User: The target is a bacterial DUF3781 domain-containing protein. What site does this nanobody address?

Target: MEHLLKAIIMERLCYTQLVYDRINRKLGLHLSPQEIESFVSDIIKCTDEAHILKKGKNYYISNGTVHIRITINSATYRVITVDKI

Starting nanobody: QVQLVETGGGSVQAGDSLTLSCAASERLSNVLMLGWYRQVPGKEREPVAALLGKPGFTNYADSVEGRFTISRDNAKNTMYLRMSSLKPEDTAVYYCAAHLNWYSSPATLYWGQGTQVTVSS

Modelled complex:
Amino acid sequence: MEHLLKAIIMERLCYTQLVYDRINRKLGLHLSPQEIESFVSDIIKCTDEAHILKKGKNYYISNGTVHIRITINSATYRVITVDKI
Amino acid sequence: QVQLVETGGGSVQAGDSLTLSCAASERLSNVLMLGWYRQVPGKEREPVAALLGKPGFTNYADSVEGRFTISRDNAKNTMYLRMSSLKPEDTAVYYCAAHLNWYSSPATLYWGQGTQVTVSS
Repeated sequence: MEHLLKAIIMERLCYTQLVYDRINRKLGLHLSPQEIESFVSDIIKCTDEAHILKKGKNYYISNGTVHIRITINSATYRVITVDKI
Repeated sequence: QVQLVETGGGSVQAGDSLTLSCAASERLSNVLMLGWYRQVPGKEREPVAALLGKPGFTNYADSVEGRFTISRDNAKNTMYLRMSSLKPEDTAVYYCAAHLNWYSSPATLYWGQGTQVTVSS
């Protein structure tokens, strides 16, 4: 797998205000927007590119160490949600 | 370059506590994630506990949540896994790992050599 996909994702990640509230709610956290962005970014950096899967309109980034999947729109790179896995 | 060394493993009885230590050969800077993993012979290495460098977020495998605690002492350049209420199914070789963010490349994962934990019923 190429390193380019993670680099593109990391460069283009973006967030809506609603996604910060969603992430806090889904994970039971109380992080600021800045802390959430660092949290998401660090998980992606620690995830092997082999665990980044494009299905339909989304990238699904699954990190088995922290048991979290991050869902990102593949056209806009907008973070959609996170899920415990 | 970076070496991680686990200590503190051993044989204990079910219900006992044990603390594992993971000492790094040098100060760890640019830490993205620290973790503990375990492996039972014939099975794949599995994550047990993780600590993200910021904001100190921790997460645990369901099977150990409430019983194990990951922590870090930057002054001693050491991370720990405090294990309580140990069960026979916790028997495994335990490995520590560090994900470091090198300036110009993706995160690099470093592993320790492992320490055996054996829990008798």

Reply: It sits on a helix and neighbouring loops and strands, where the target's hydrophobic Phe39, Ile43, Cys46 and Val66 lie beside charged Asp42 and Lys45. All structures and binding changes here are a model's predictions, not laboratory measurements. Numbering is sequential along each chain, without an antibody scheme.

User: What does Met33Trp/Pro106Thr do in the first round?

Reply: It makes binding less likely, by the model. In the parent, the best design so far, CDR1's Met33 rests against target Cys46, Thr65 and Val66, while CDR3's Pro106 has no stable partner. The variant cannot be placed reliably. Tryptophan may be too bulky, but the two effects cannot be separated.

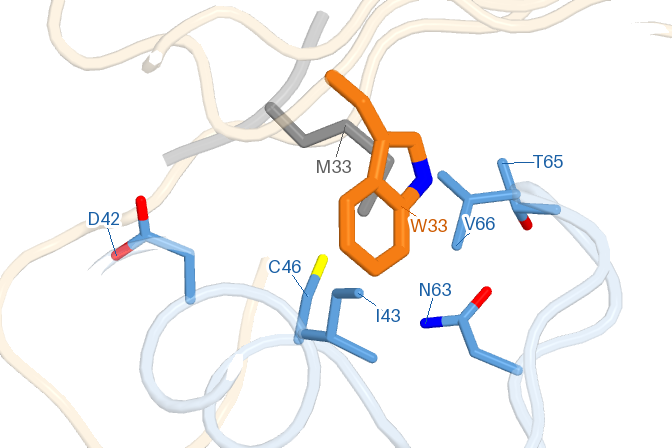
Met33Trp near target Cys46, Thr65 and Val66, with the old side chain gray, the new one orange and target residues blue. In every panel, a dashed line is a polar contact in that particular model; the description keeps to bonds found in a majority of the models.

User: And Ser104Lys?

Reply: The predicted chance of binding is about the same, so the parent stays. Neither side chain at this CDR3 position keeps a target contact.

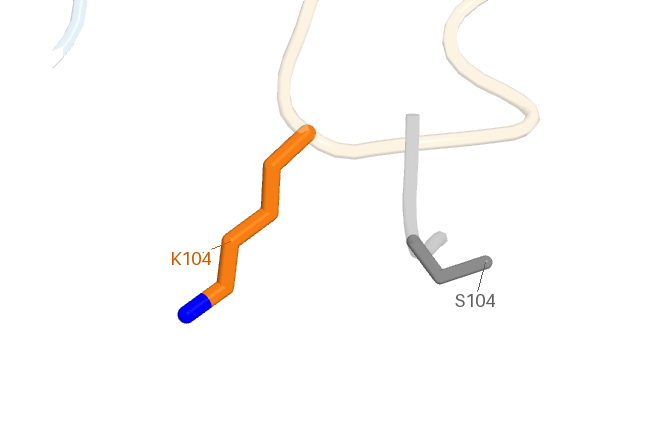
Ser104Lys, with the old binder laid onto the new pose and no target residue close enough to draw.

User: What about Leu52Arg?

Reply: The model finds it less likely to bind. Leu52 in CDR2 lies against target Phe39 and Ile43, and with arginine the placement becomes uncertain. This hydrophobic patch probably accommodates a charge poorly.

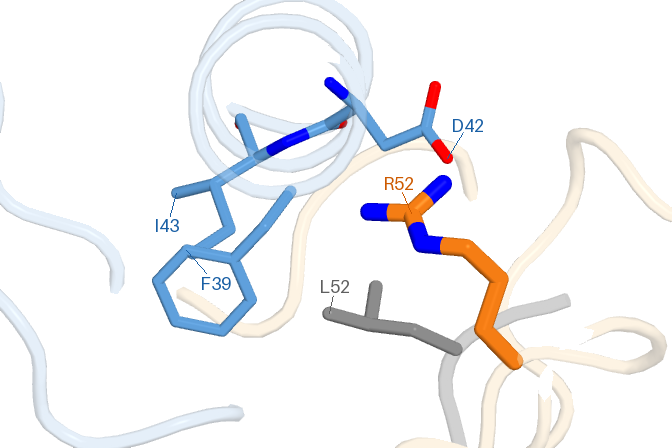
Leu52Arg laid onto the parent's pose, near target Phe39, Asp42 and Ile43.

User: How does Ala50Tyr fare?

Reply: Binding is predicted to be less likely. CDR2's small Ala50 fits against target Thr65 and Val66, whereas the variant has no dependable pose. There may be no room for a ring.

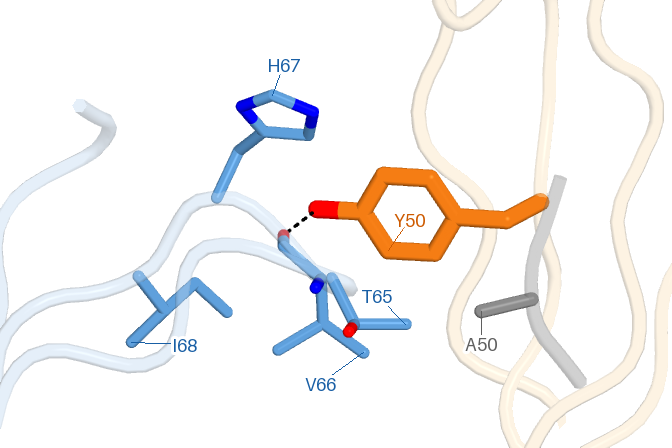
Ala50Tyr beside target Thr65, Val66, His67 and Ile68.

User: And Leu32Phe?

Reply: This too is less likely to bind, by the model. Leu32 in CDR1 touches target Asp42, Lys45 and Cys46. No trustworthy arrangement emerges with phenylalanine, which is also hydrophobic but perhaps too large and rigid.

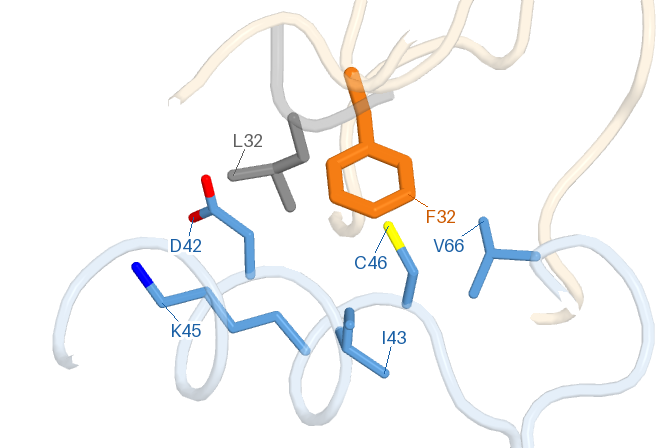
Leu32Phe near target Asp42, Lys45 and Cys46.

User: What happens with Phe57Leu?

Reply: The modelled likelihood of binding falls. CDR2's Phe57 spans target Leu29, Phe39 and Ile68, and the variant's position is unclear. Leucine may be too small to cover that patch.

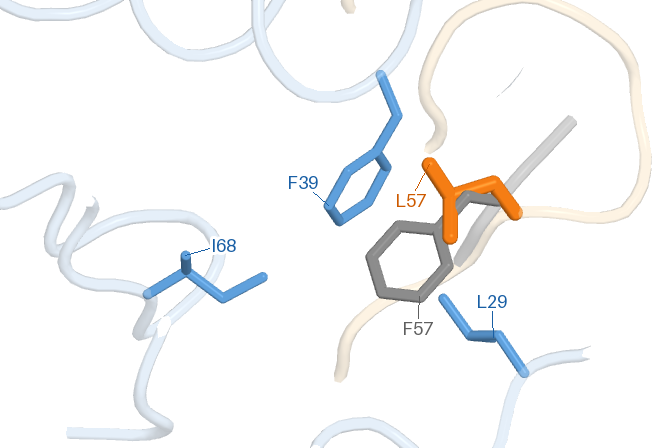
Phe57Leu laid onto the parent's pose, near target Leu29, Phe39 and Ile68.

User: And Met33Arg/Asn101Gln?

Reply: The pair is predicted to be less likely to bind, so the starting design remains the parent. Its Met33 meets target Cys46, Thr65 and Val66, and its Asn101 in CDR3 grazes target Lys45. The variant has no reliable placement. Burying arginine could be costly, though glutamine may contribute.

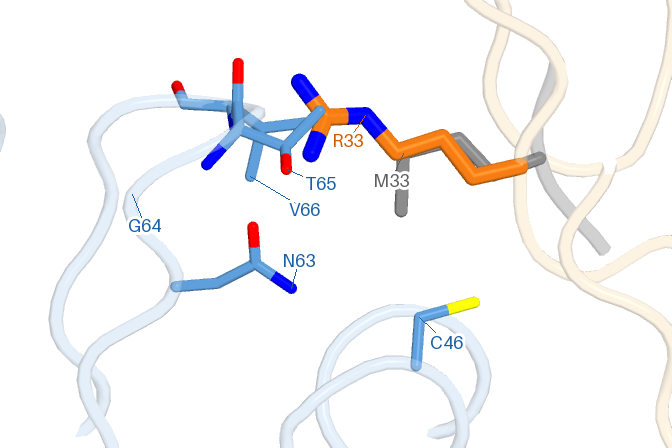
Met33Arg laid onto the parent's pose, near target Cys46, Thr65 and Val66.

User: What does Pro106Asn do?

Reply: It makes the design far more likely to bind, by the model, and is carried forward. Where proline has no lasting contact, asparagine touches and hydrogen-bonds to target His3 and Lys6. Binder Ser105 also reaches target Met10, binder Ala107 forms a backbone-to-backbone hydrogen bond with target Lys45, and binder Asn59 hydrogen-bonds to target His67. The amide offers bonding groups that proline lacks, and removing the ring may let CDR3 settle against the target.

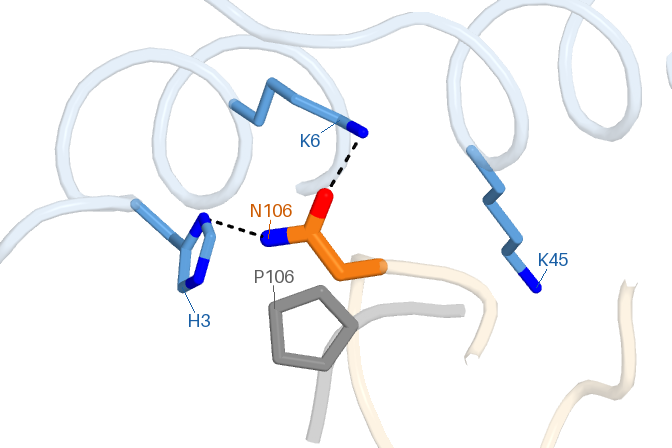
Pro106Asn with target His3, Lys6 and Lys45.

User: How about Ser104Lys on this parent?

Reply: The model sees binding as about equally likely, and the edit is not kept. Serine brushes target Lys45, while lysine hydrogen-bonds to it through the backbone, which needs no particular side chain. Binder Asn101 also gains a hydrogen bond to Lys45, so extra contacts need not bring an advantage.

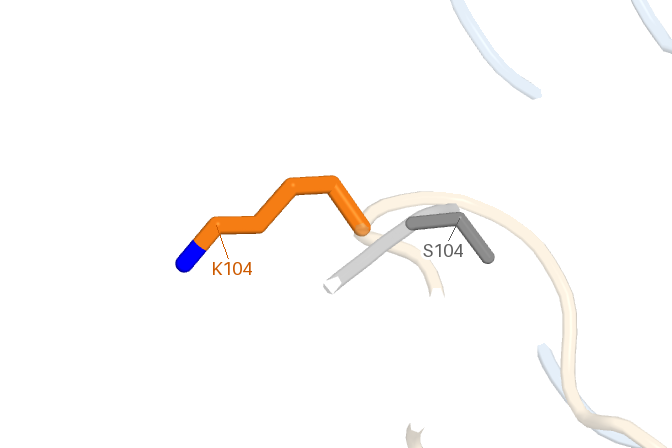
Ser104Lys, with no target residue close enough to draw.

User: And Phe57Tyr?

Reply: Binding becomes more likely in the prediction, making this the parent. Tyrosine retains target Leu29, Phe39 and Ile68 but drops a contact with Val66, while binder Ala107 now leans on target Lys45. The ring preserves hydrophobic coverage. The hydroxyl shows no hydrogen bond to the target, so the gain is not clearly explained.

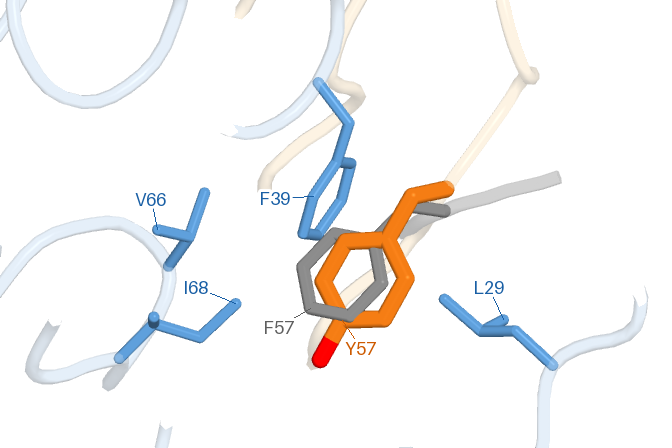
Phe57Tyr with target Leu29, Phe39, Val66 and Ile68.

User: What comes of Tyr57Ser/Ser105Arg?

Reply: By the model, it is far less likely to bind. The parent's Tyr57 covers target Leu29, Phe39 and Ile68, and its Ser105 nestles against target Ala7 and Met10. The variant cannot be positioned with confidence. Losing the ring, crowding in arginine, or both could be responsible.

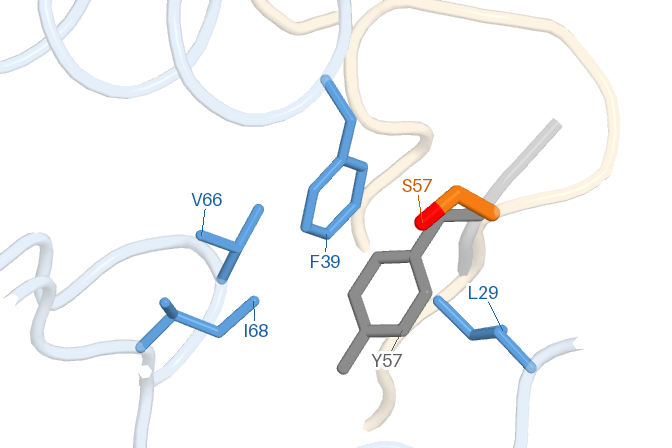
Tyr57Ser laid onto the parent's pose, near target Leu29, Phe39, Val66 and Ile68.

User: And Met33Leu/Ala107Tyr?

Reply: The predicted chance of binding drops sharply. Leucine keeps methionine's partners, target Cys46, Thr65 and Val66. Binder Tyr107 still touches target Lys45 but loses alanine's backbone bond to it and the contact with Cys46. Nearby, binder Ser105 leaves target Met10, and binder Asn106 loses its packing against target His3 and its hydrogen bond to Lys6. This suggests that tyrosine displaces CDR3, although neither edit is tested alone.

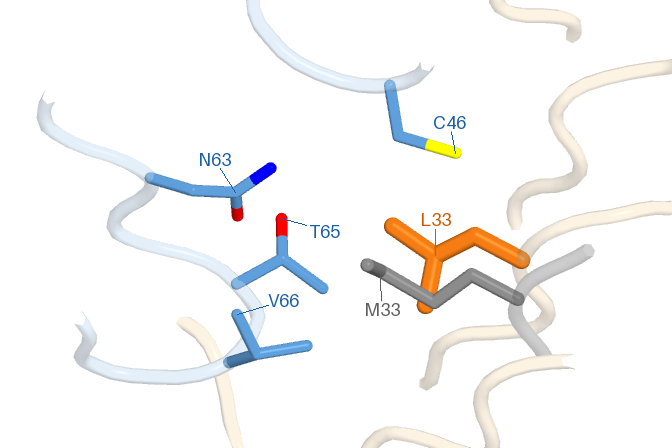
Met33Leu with target Cys46, Asn63, Thr65 and Val66.

User: What about Leu32Val?

Reply: The model makes binding far less likely. This parent's leucine touches target Lys45 and Cys46, while valine touches Asp42 and Cys46. Binder Asn101 gains a hydrogen bond to target Lys45, but binder Met33 loses target Val66, and binder Tyr37 and Ala50 stop packing against target Thr65. The shorter side chain may shift how the nanobody sits.

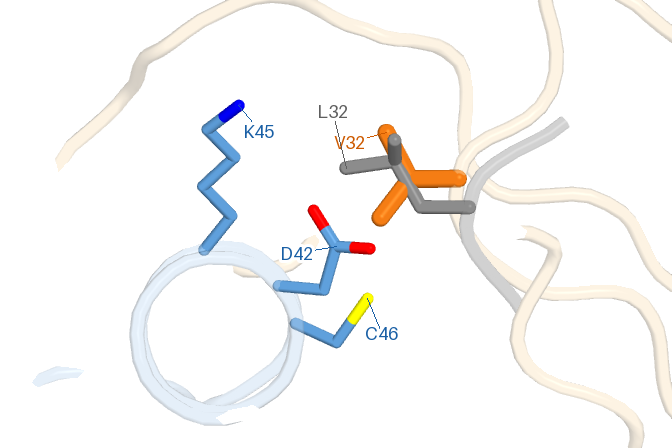
Leu32Val with target Asp42, Lys45 and Cys46.

User: How does Asn101Leu do?

Reply: It is far less likely to bind, according to the model. Both side chains only skim target Lys45, and binder Ala107 stops resting against that residue. These small changes do not explain so large a drop.

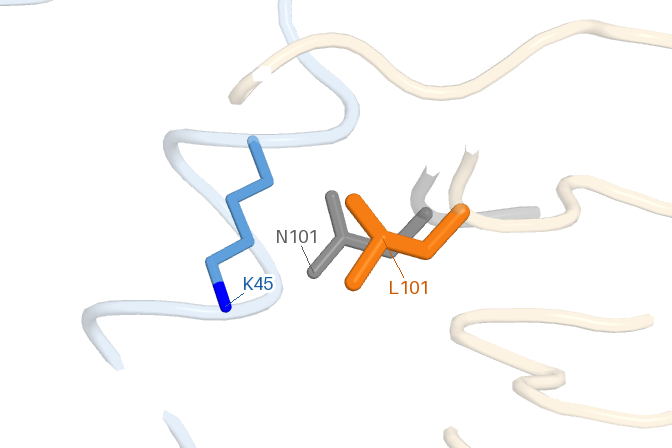
Asn101Leu beside target Lys45.

User: And Asn106Asp?

Reply: The computed likelihood of binding falls steeply. Asparagine touches and hydrogen-bonds to target His3 and Lys6, whereas aspartate holds no contact, even though its charge might seem to suit lysine. The amide's hydrogen-bond donor may matter, or stripping water from a carboxylate may cost too much.

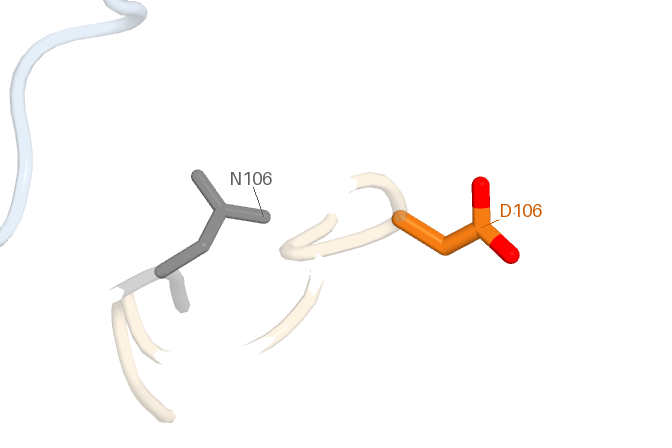
Asn106Asp, with the old binder laid onto the new pose and no target residue close enough to draw.

User: What does Lys54Arg/Pro55Thr do?

Reply: This CDR2 pair is more likely to bind, by the model, and is kept. Binder Lys54 has no regular partner, but arginine meets target Ser38 and forms a salt bridge with Asp42. Threonine keeps proline's contact with target Leu31 and adds Glu35 and Phe39, while binder Tyr57 loses target Ile68. Charge pairing, broader packing, or both may account for the gain.

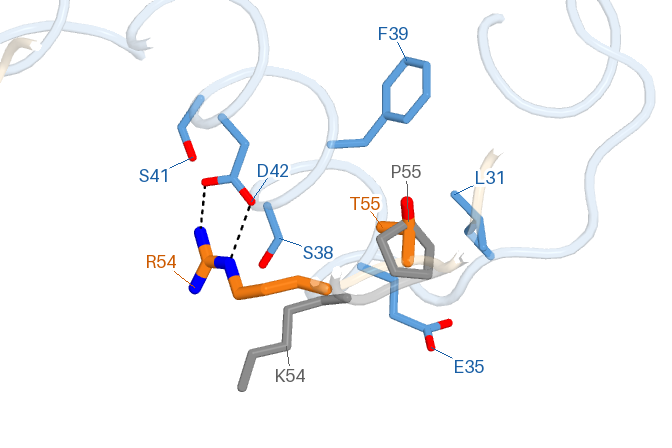
Lys54Arg/Pro55Thr with target Leu31, Glu35, Ser38, Phe39 and Asp42.

User: Which design is best overall?

Reply: The one carrying Lys54Arg/Pro55Thr/Phe57Tyr/Pro106Asn, which is predicted to be far more likely to bind than the start.

Its sequence: QVQLVETGGGSVQAGDSLTLSCAASERLSNVLMLGWYRQVPGKEREPVAALLGRTGYTNYADSVEGRFTISRDNAKNTMYLRMSSLKPEDTAVYYCAAHLNWYSSNATLYWGQGTQVTVSS

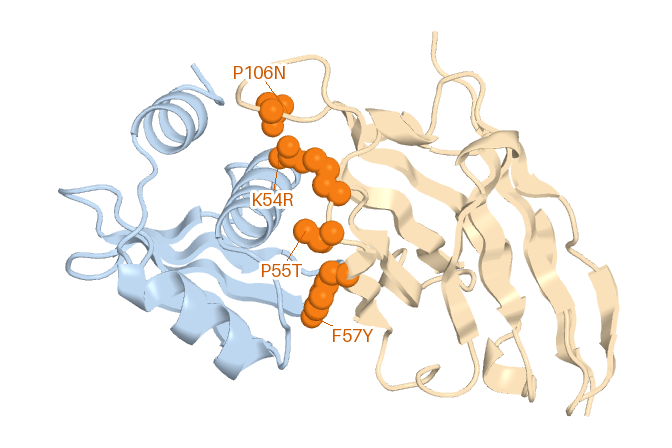
The final complex, with the target pale blue, the binder pale orange and side chains that differ from the start as orange spheres.

User: So what does this target want from a binder?

Reply: The predictions favor a closely fitted hydrophobic centre on the binder: Leu32 and Met33 around target Cys46, small Ala50 against target Thr65, and Leu52 and an aromatic residue at 57, preferably tyrosine, around target Phe39. At the edges they favor neutral Asn106 facing target His3 and Lys6, the largest single gain, and Arg54 with Thr55 along the helix bearing target Asp42.

They argue against extra bulk at binder positions 32 and 50, smaller residues at 32 and 57, arginine at 52, leucine at 101 and aspartate at 106. Large replacements at 33, 105 and 107 also look unfavorable, though that evidence comes only from paired edits.